The target is a DUF6941 family protein from the Azotobacter group.

Target sequence: MSRFAYSLFCDDVRHEINGKTSQIGIYQGSMYLATFPAHLPKLCIIISAVTPIENPFSELIFKAYMDVNLIFQFQLNKEQLDEAIASSPEAGDGTFRIVQTMGIVSPISFDQPCRIRLEVEADGETIECPGLRVIKAPEGMKIIG

Starting antibody Fv, with each chain numbered sequentially: VH: EVQLVESGGGLVQPGGSLRLSCAASEFTLSSHYMSWVRQAPGKGLEWVSVIDSRGDTYYADSVKGRFTISRDSSKNTLYLQMNSLRAEDTAVYYCARSGKYHSFDYWGQGTLVTVSS VL: DIQMTQPPSPLFASVGDRVTITCRASQSIINLLAWYQQKPGKAPKLLIYKADTLESGVPSRFSGSGSETEFTLTISSLQPDDFATYYCQQTLQLPYTFGQGTKVEIK

The predicted pose of the binder on its target:
């Protein structure tokens, strides 16, 4: 399996001086909320697409949906990808390239339980990318807030 | 070559149920987004439902709660369970495969569903 | 929902004509638009995806252009086999939506 995608959902991202990031309030596959409708000041959605160095991306489209409704999309063409790769080192032991995007949705509202689902289209083909379930907290679960 | 063959259409009374099948050949159905698209007699095309490669399902508002898309990977077959049928559901139902950029690159021949008293 | 609008049918043309069919989206769909050809009693056939890219096996007289909200399908020299109904479809988001179709008929 040569290409894959992964995601991270969090409350906030802080950019550090040395070019790395701190991700604050990371969700582990589910977001639990006490009541609906619910409103959050921000949700950060980080999506990473990975390809072997010998099979570069020619076009990427990152899409995030709340169920069926598009909440953001981000498209990179060949020229933009080549520029991004030129400014980024190879990943792993030099056998992969990673292209990453971050969508910041501020504020975000949930009228009812839903799924935030992600699609990564790489050169027209859809790569599976894990999403986030937004669900009502089970009775007895402590929600500190 | 890729083929999609729908079956299970017919005449049904309002409030009735029907199950459509779409047999796929020459590709693994569960590796693609698969849709049902319908066309009322003399009308245009309307997307009905999709099942994605993870098995998650989505529906047009007009059928949500009444129709269920599913698949059986061992039979390489897509299904549409249609309940609480209404006259406005009368259409030719096509099974369609999503290709590049979610375009529908292969379609079945269609199966006619008629909902009439 | 994103509404797709095509000009009223029919569009009358003769063999050899250059035919242009337009499609308008109610909001930007970037370039995520497909074109289909459908003949009576047959399933639709994909012609163009991503607004301008020909599907394999489609004759080169077909071309597509446009972005954002305005798109065109062009047949450079109409052939007898091209009398059909043409649908545009946005592929950006669910529900996927189609234009109402533009029928190309013999003048």
């Amino acid at each position: 399996m040569s290409r894959f995608a992964y995601s991270l959902f969090c409350d906030d991202v802080r950019h550090e001086i040395n070019g790395k990031t701190s991700q604050i309030g990371i969700y582990q596959g589910s977001m639990y909320l006490a009541t609906f409708p619910a409103h959050l000041p921000k949700l950060c959605i980080i999506i990473s697409a990975v390809t072997p160095i010998e099979n570069p991306f020619s076009e990427l489209i990152f899409k995030a949906y709340m169920d069926v409704n598009l909440i953001f999309q981000f498209q990179l063409n060949k020229e933009q990808l080549d520029e991004a790769i030129a400014s980024s080192p190879e990943a792993g032991d030099g056998t992969f390239r990673i292209v990453q995007t971050m969508g910041i949705v501020s504020p975000i509202s949930f009228d009812q339980p839903c799924r935030i689902r992600l699609e990564v289209e790489a050169d027209g083909e859809t790569i599976e990318c894990p999403g986030l379930r937004v669900i009502k907290a089970p009775e007895g679960m402590k929600i500190i807030g | 070559e890729v083929q999609l063959v729908e079956s299970g259409g017919g005449l049904v009374q309002p409030g009735g149920s029907l199950r459509l099948s779409c047999a796929a050949s020459e590709f693994t159905l569960s590796s693609h987004y698969m849709s049902w698209v319908r066309q009322a007699p003399g009308k245009g095309l309307e997307w009905v439902s999709v099942i994605d490669s993870r098995g998650d399902t989505y529906y047009a508002d007009s059928v949500k709660g009444r129709f269920t898309i599913s698949r059986d990977s061992s039979k390489n077959t897509l299904y549409l369970q249609m309940n609480s049928l209404r006259a406005e559901d009368t259409a030719v139902y096509y099974c369609a495969r999503s290709g590049k950029y979610h375009s529908f690159d292969y379609w079945g021949q269609g199966t006619l569903v008629t909902v009439s008293s | 929902d994103i509404q797709m609008t095509q000009p009223p049918s029919p569009l009358f043309a003769s063999v050899g004509d250059r035919v242009t069919i337009t499609c308008r989206a109610s909001q930007s769909i970037i370039n995520l638009l497909a074109w289909y050809q459908q003949k009576p009693g047959k399933a639709p056939k994909l012609l163009i995806y991503k607004a301008d890219t020909l599907e394999s096996g489609v004759p080169s007289r077909f071309s597509g252009s446009g972005s954002e909200t305005e798109f065109t399908l062009t047949i450079s020299s109409l052939q007898p086999d091209d009398f059909a109904t043409y649908y545009c479809q946005q592929t950006l988001q669910l529900p996927y939506t189609f234009g109402q179709g533009t029928k190309v008929e013999i003048k």

Every structure and outcome here is a computed prediction, and none comes from an experiment.

## Light Ile30

What happens when light Ile30, in CDR-L1, changes to Met?

Result: Predicted affinity is essentially unchanged. Both hydrophobic side chains rest against target Gln73, so the more flexible methionine seems to add nothing. The starting design remains the baseline.

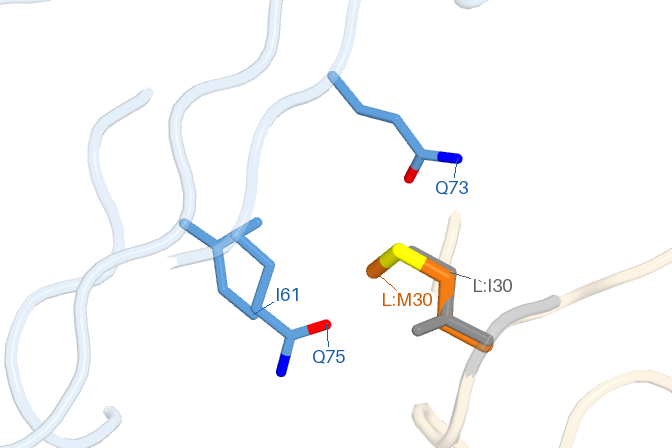
Light Ile30 (gray) to Met (orange), with target Ile61, Gln73 and Gln75 in blue. Each close-up shows one of several predicted models, with close polar atoms joined by dashes; the text follows the consensus of the predictions, so the two can differ.

## Heavy Tyr101

How does heavy Tyr101 to Arg, in CDR-H3, fare?

Result: The variant is expected to be a much weaker binder. Tyrosine hydrogen-bonds to target Glu59 and the Gly124 backbone, and packs against both, along with Ile61 and Asp123. Arginine might seem suited to these acidic neighbors, but it yields no reliable binding pose, suggesting that shape matters more here than charge.

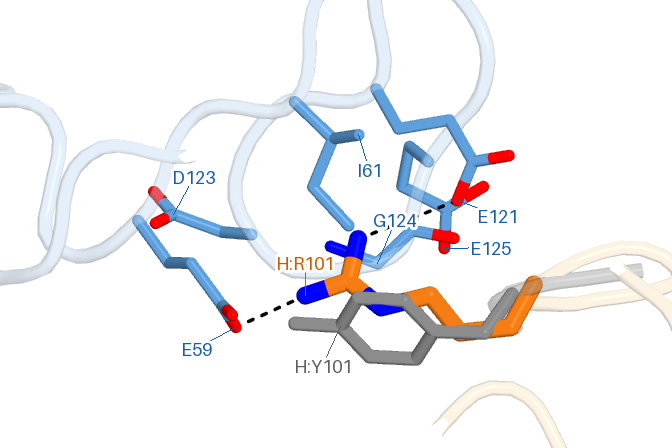
Heavy Tyr101 to Arg, with target Glu59, Ile61, Asp123 and Gly124.

## Heavy Asp56

What does heavy Asp56 to Trp do in CDR-H2?

Result: It is expected to enhance affinity. Aspartate forms a salt bridge with target Arg115, whereas tryptophan lies against both Arg115 and Arg117. Broad aromatic rings pair well with arginine, which probably outweighs losing the salt bridge and the contact between light Leu32 and target Ile61. This variant becomes the baseline.

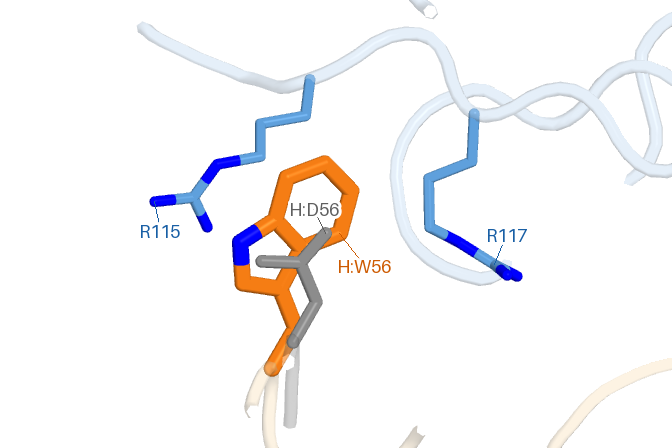
Heavy Asp56 to Trp, with target Arg115 and Arg117.

## Heavy Tyr101 again

What about heavy Tyr101 to Leu?

Result: The predicted effect is negative. Leucine touches target Glu121 and Gly124, but gives up the Ile61 packing and the hydrogen bonds to Glu59 and Gly124. Heavy Arg54 also stops packing against target Glu128. Hydrophobicity alone apparently cannot replace tyrosine's ring and hydroxyl.

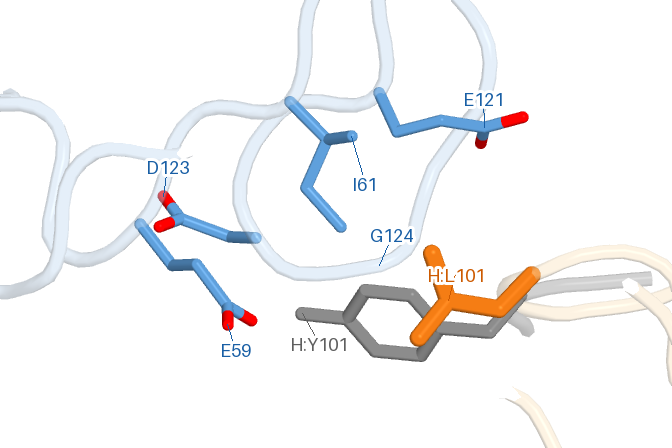
Heavy Tyr101 to Leu, with target Glu59, Ile61, Glu121 and Gly124.

## Light Leu92

In CDR-L3, what follows from light Leu92 to Met?

Result: This variant is inferior by the score. Methionine preserves the packing against target Leu70 and the backbone hydrogen bond to Tyr65, and its backbone also bonds to Lys63. These contacts do not explain the decline.

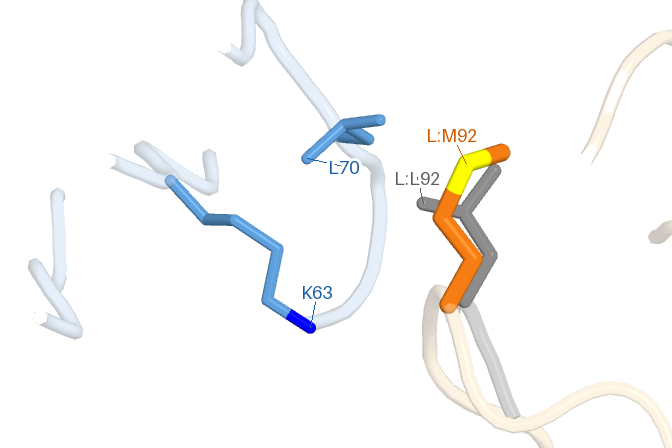
Light Leu92 to Met, with target Lys63 and Leu70.

## Heavy Ser53

How does the interface respond to heavy Ser53 to Asp, in CDR-H2?

Result: The substitution is expected to reduce affinity sharply. Serine hydrogen-bonds to target Glu128, while aspartate makes no lasting contact with the target. Repulsion between the neighboring negative charges is a likely cause. Asp56 to Trp is still the only change retained.

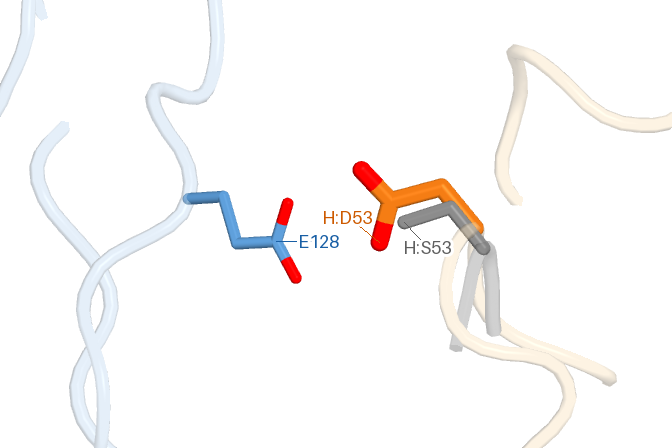
Heavy Ser53 to Asp, with target Glu128.

## Light Lys50

What is the effect of light Lys50 to Asn, in CDR-L2?

Result: A weaker binder is expected. Lysine forms a salt bridge with target Glu59, which the shorter, neutral asparagine hardly reaches. A new salt bridge from heavy Lys100 to target Glu125 apparently fails to compensate.

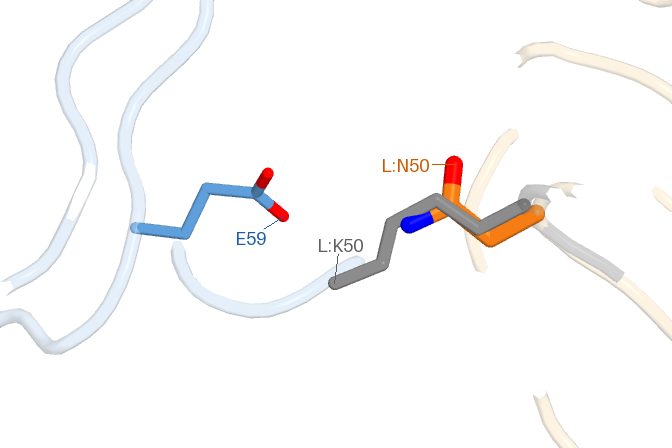
Light Lys50 to Asn, with target Glu59.

## Light Leu92 again

How does light Leu92 to Phe compare with the baseline?

Result: Its predicted effect is negative. The ring keeps contact with target Leu70 and reaches Gln73, but the residue's backbone hydrogen bond moves from Tyr65 to Lys63. Light Gln93 also loses its bond to the target Leu70 backbone, so the extra bulk may disturb the loop.

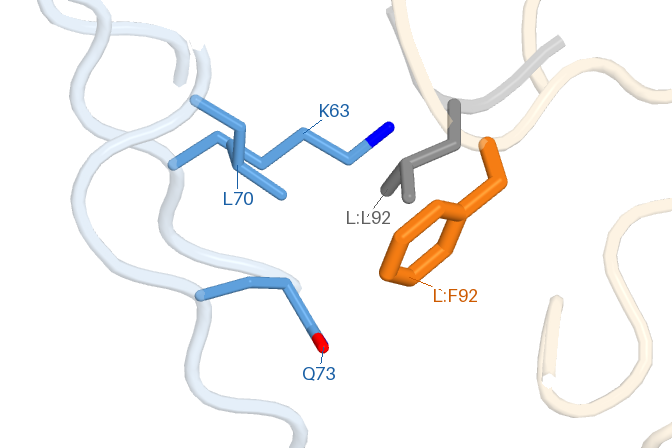
Light Leu92 to Phe, with target Lys63, Leu70 and Gln73.

## Heavy Tyr101 revisited

What does heavy Tyr101 to Arg do now that heavy Trp56 is present?

Result: The variant is far inferior by the score. Once more, no dependable pose emerges. Tryptophan's gain elsewhere does not appear to cover for the tyrosine's contacts with target Glu59, Ile61 and Gly124.

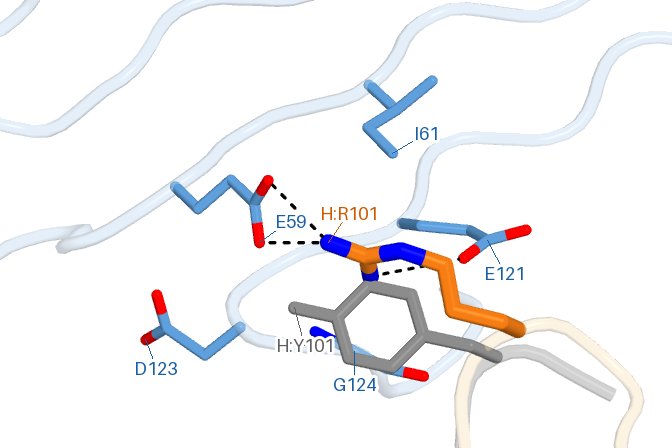
Heavy Tyr101 to Arg, with target Glu59, Ile61, Glu121, Asp123 and Gly124.

## Heavy Gly99

What comes of heavy Gly99 to Asp, in CDR-H3?

Result: It is expected to reduce affinity. Either residue only grazes target Gly124, but neighboring heavy Lys100 trades its packing there for a backbone hydrogen bond. The loop may need glycine's flexibility, or the added charge may be unwelcome near target Asp123 and Glu125.

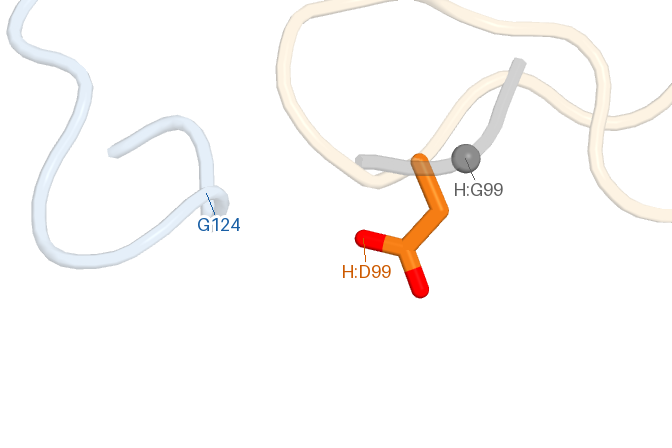
Heavy Gly99 to Asp, with target Gly124.

## Light Leu94

What happens with light Leu94 to Ile, in CDR-L3?

Result: The predicted effect is positive. Both isomers pack against target Val68, and light Leu32 regains contact with target Ile61. That contact also returns in inferior variants, so it is a poor explanation; isoleucine's branching may simply fit better. Light Ile94 joins heavy Trp56 in the baseline.

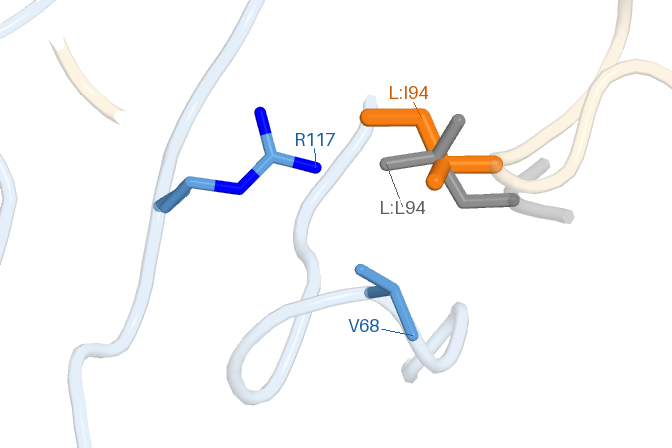
Light Leu94 to Ile, with target Val68 and Arg117.

## Heavy Lys100

How does heavy Lys100 to Glu, a charge reversal in CDR-H3, turn out?

Result: A far weaker binder is expected. Lysine sits against target Gly124, between the acidic Asp123 and Glu125. With glutamate, the antibody has no convincing pose, plausibly because like charges repel.

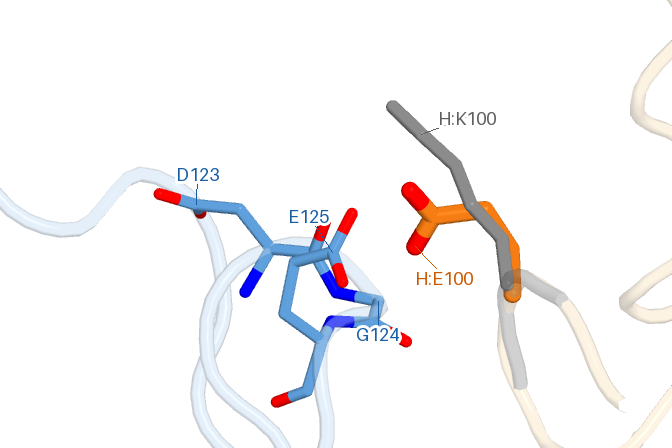
Heavy Lys100 to Glu, overlaid on the baseline's pose, with target Asp123, Gly124 and Glu125.

## Heavy Ser53 again

What does heavy Ser53 to Gly change?

Result: The predicted effect is neutral, and serine stays. Glycine hydrogen-bonds to target Glu128 through its backbone. The hydroxyl thus seems dispensable, which supports blaming aspartate's earlier penalty on the group it adds.

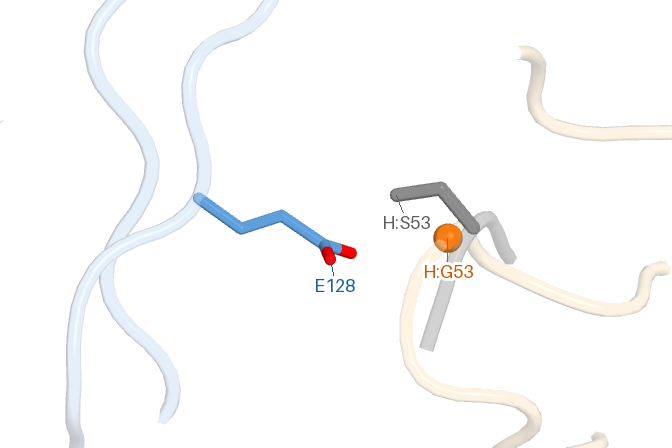
Heavy Ser53 to Gly, with target Glu128.

## Heavy Asp52

Where does heavy Asp52 to Leu, in CDR-H2, leave the design?

Result: It is expected to be a stronger binder. Aspartate has no persistent target contact, whereas leucine packs against target Arg117. Heavy Tyr58 gains a hydrogen bond and packing with target Asp67, and heavy Tyr33 packs against target Glu119. These gains seem to outweigh losses that include heavy Ser53's bond to target Glu128. Leu52 enters the baseline.

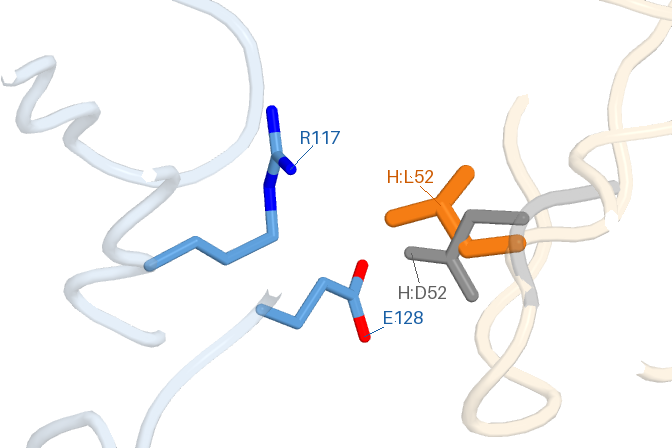
Heavy Asp52 to Leu, with target Arg117 and Glu128.

## Heavy Tyr58

What is the outcome of heavy Tyr58 to Ile, in CDR-H2?

Result: The predicted effect is strongly negative. Tyrosine spans target Asp67, Val68 and Arg117 and hydrogen-bonds to Asp67; isoleucine touches only Val68. The pose shifts, and target Glu128 loses its hydrogen bond with heavy Tyr33 and its salt bridge with heavy Arg54.

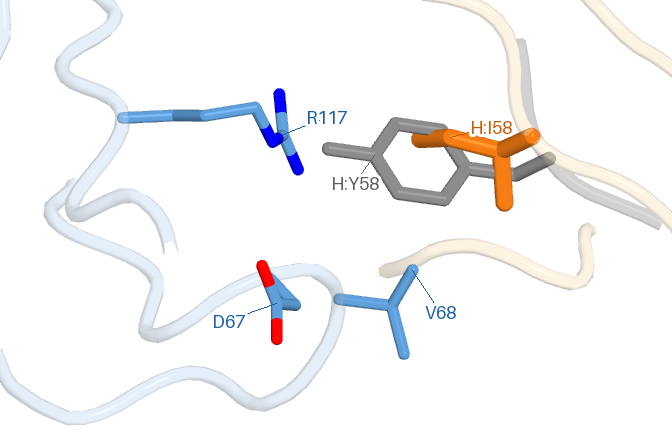
Heavy Tyr58 to Ile, with target Asp67, Val68 and Arg117.

## Light Leu92 revisited

How does light Leu92 to Arg perform?

Result: It is expected to reduce affinity. Arginine keeps leucine's contacts and adds hydrogen bonds to target Gln73 and, through its backbone, Lys63. However, light Gln93 loses its bond to the target Leu70 backbone, and heavy His102 its bond to target Thr126. Taken with Met and Phe, this suggests that leucine's compact shape suits the site.

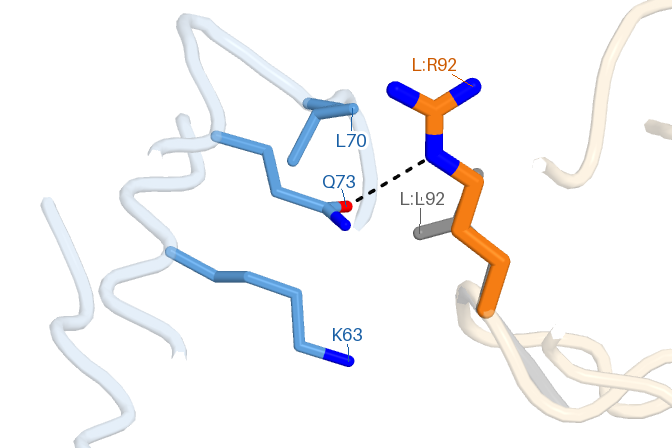
Light Leu92 to Arg, with target Lys63, Leu70 and Gln73.

## Heavy Tyr58 again

And what of heavy Tyr58 to Leu?

Result: By the score, it is far inferior. Like isoleucine, leucine contacts only target Val68. Heavy Ser53 regains its bond to target Glu128, but heavy Tyr33 loses its own. Reaching target Asp67 and Arg117 probably takes tyrosine's length and hydroxyl.

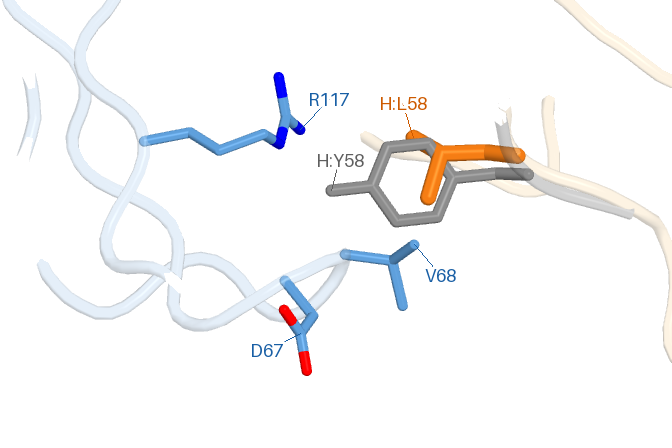
Heavy Tyr58 to Leu, with target Asp67, Val68 and Arg117.

## What the predictions favor

The best design combines heavy Asp52 to Leu, heavy Asp56 to Trp and light Leu94 to Ile. It is expected to be a much stronger binder than the starting antibody, with a confidently modelled interface.

Final sequence: VH: EVQLVESGGGLVQPGGSLRLSCAASEFTLSSHYMSWVRQAPGKGLEWVSVILSRGWTYYADSVKGRFTISRDSSKNTLYLQMNSLRAEDTAVYYCARSGKYHSFDYWGQGTLVTVSS VL: DIQMTQPPSPLFASVGDRVTITCRASQSIINLLAWYQQKPGKAPKLLIYKADTLESGVPSRFSGSGSETEFTLTISSLQPDDFATYYCQQTLQIPYTFGQGTKVEIK

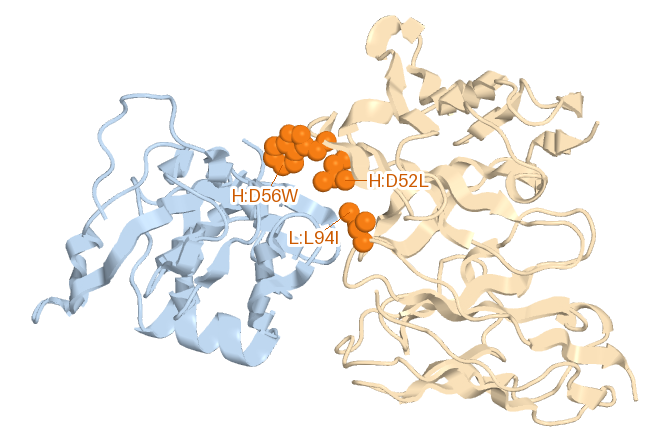
The final complex, with the target pale blue, the antibody pale orange and the substituted side chains as orange spheres.

The predictions favor tyrosines that both pack and hydrogen-bond: heavy Tyr101 at target Glu59, Ile61 and Gly124, and heavy Tyr58 at target Asp67, Val68 and Arg117. Against target Arg115 and Arg117, they prefer heavy Trp56 and Leu52 to aspartates. Target Leu70 and Val68 suit the compact, branched light Leu92 and Ile94.

The target's acidic surface favors lysines at light 50 and heavy 100 and a small, neutral residue at heavy 53. Heavy Tyr33, Arg54 and His102 also engage its glutamates, though they go untested. The changes to avoid are acids at heavy 53, 99 or 100, loss of the ring at heavy 58 or 101, and longer or bulkier side chains at light 92.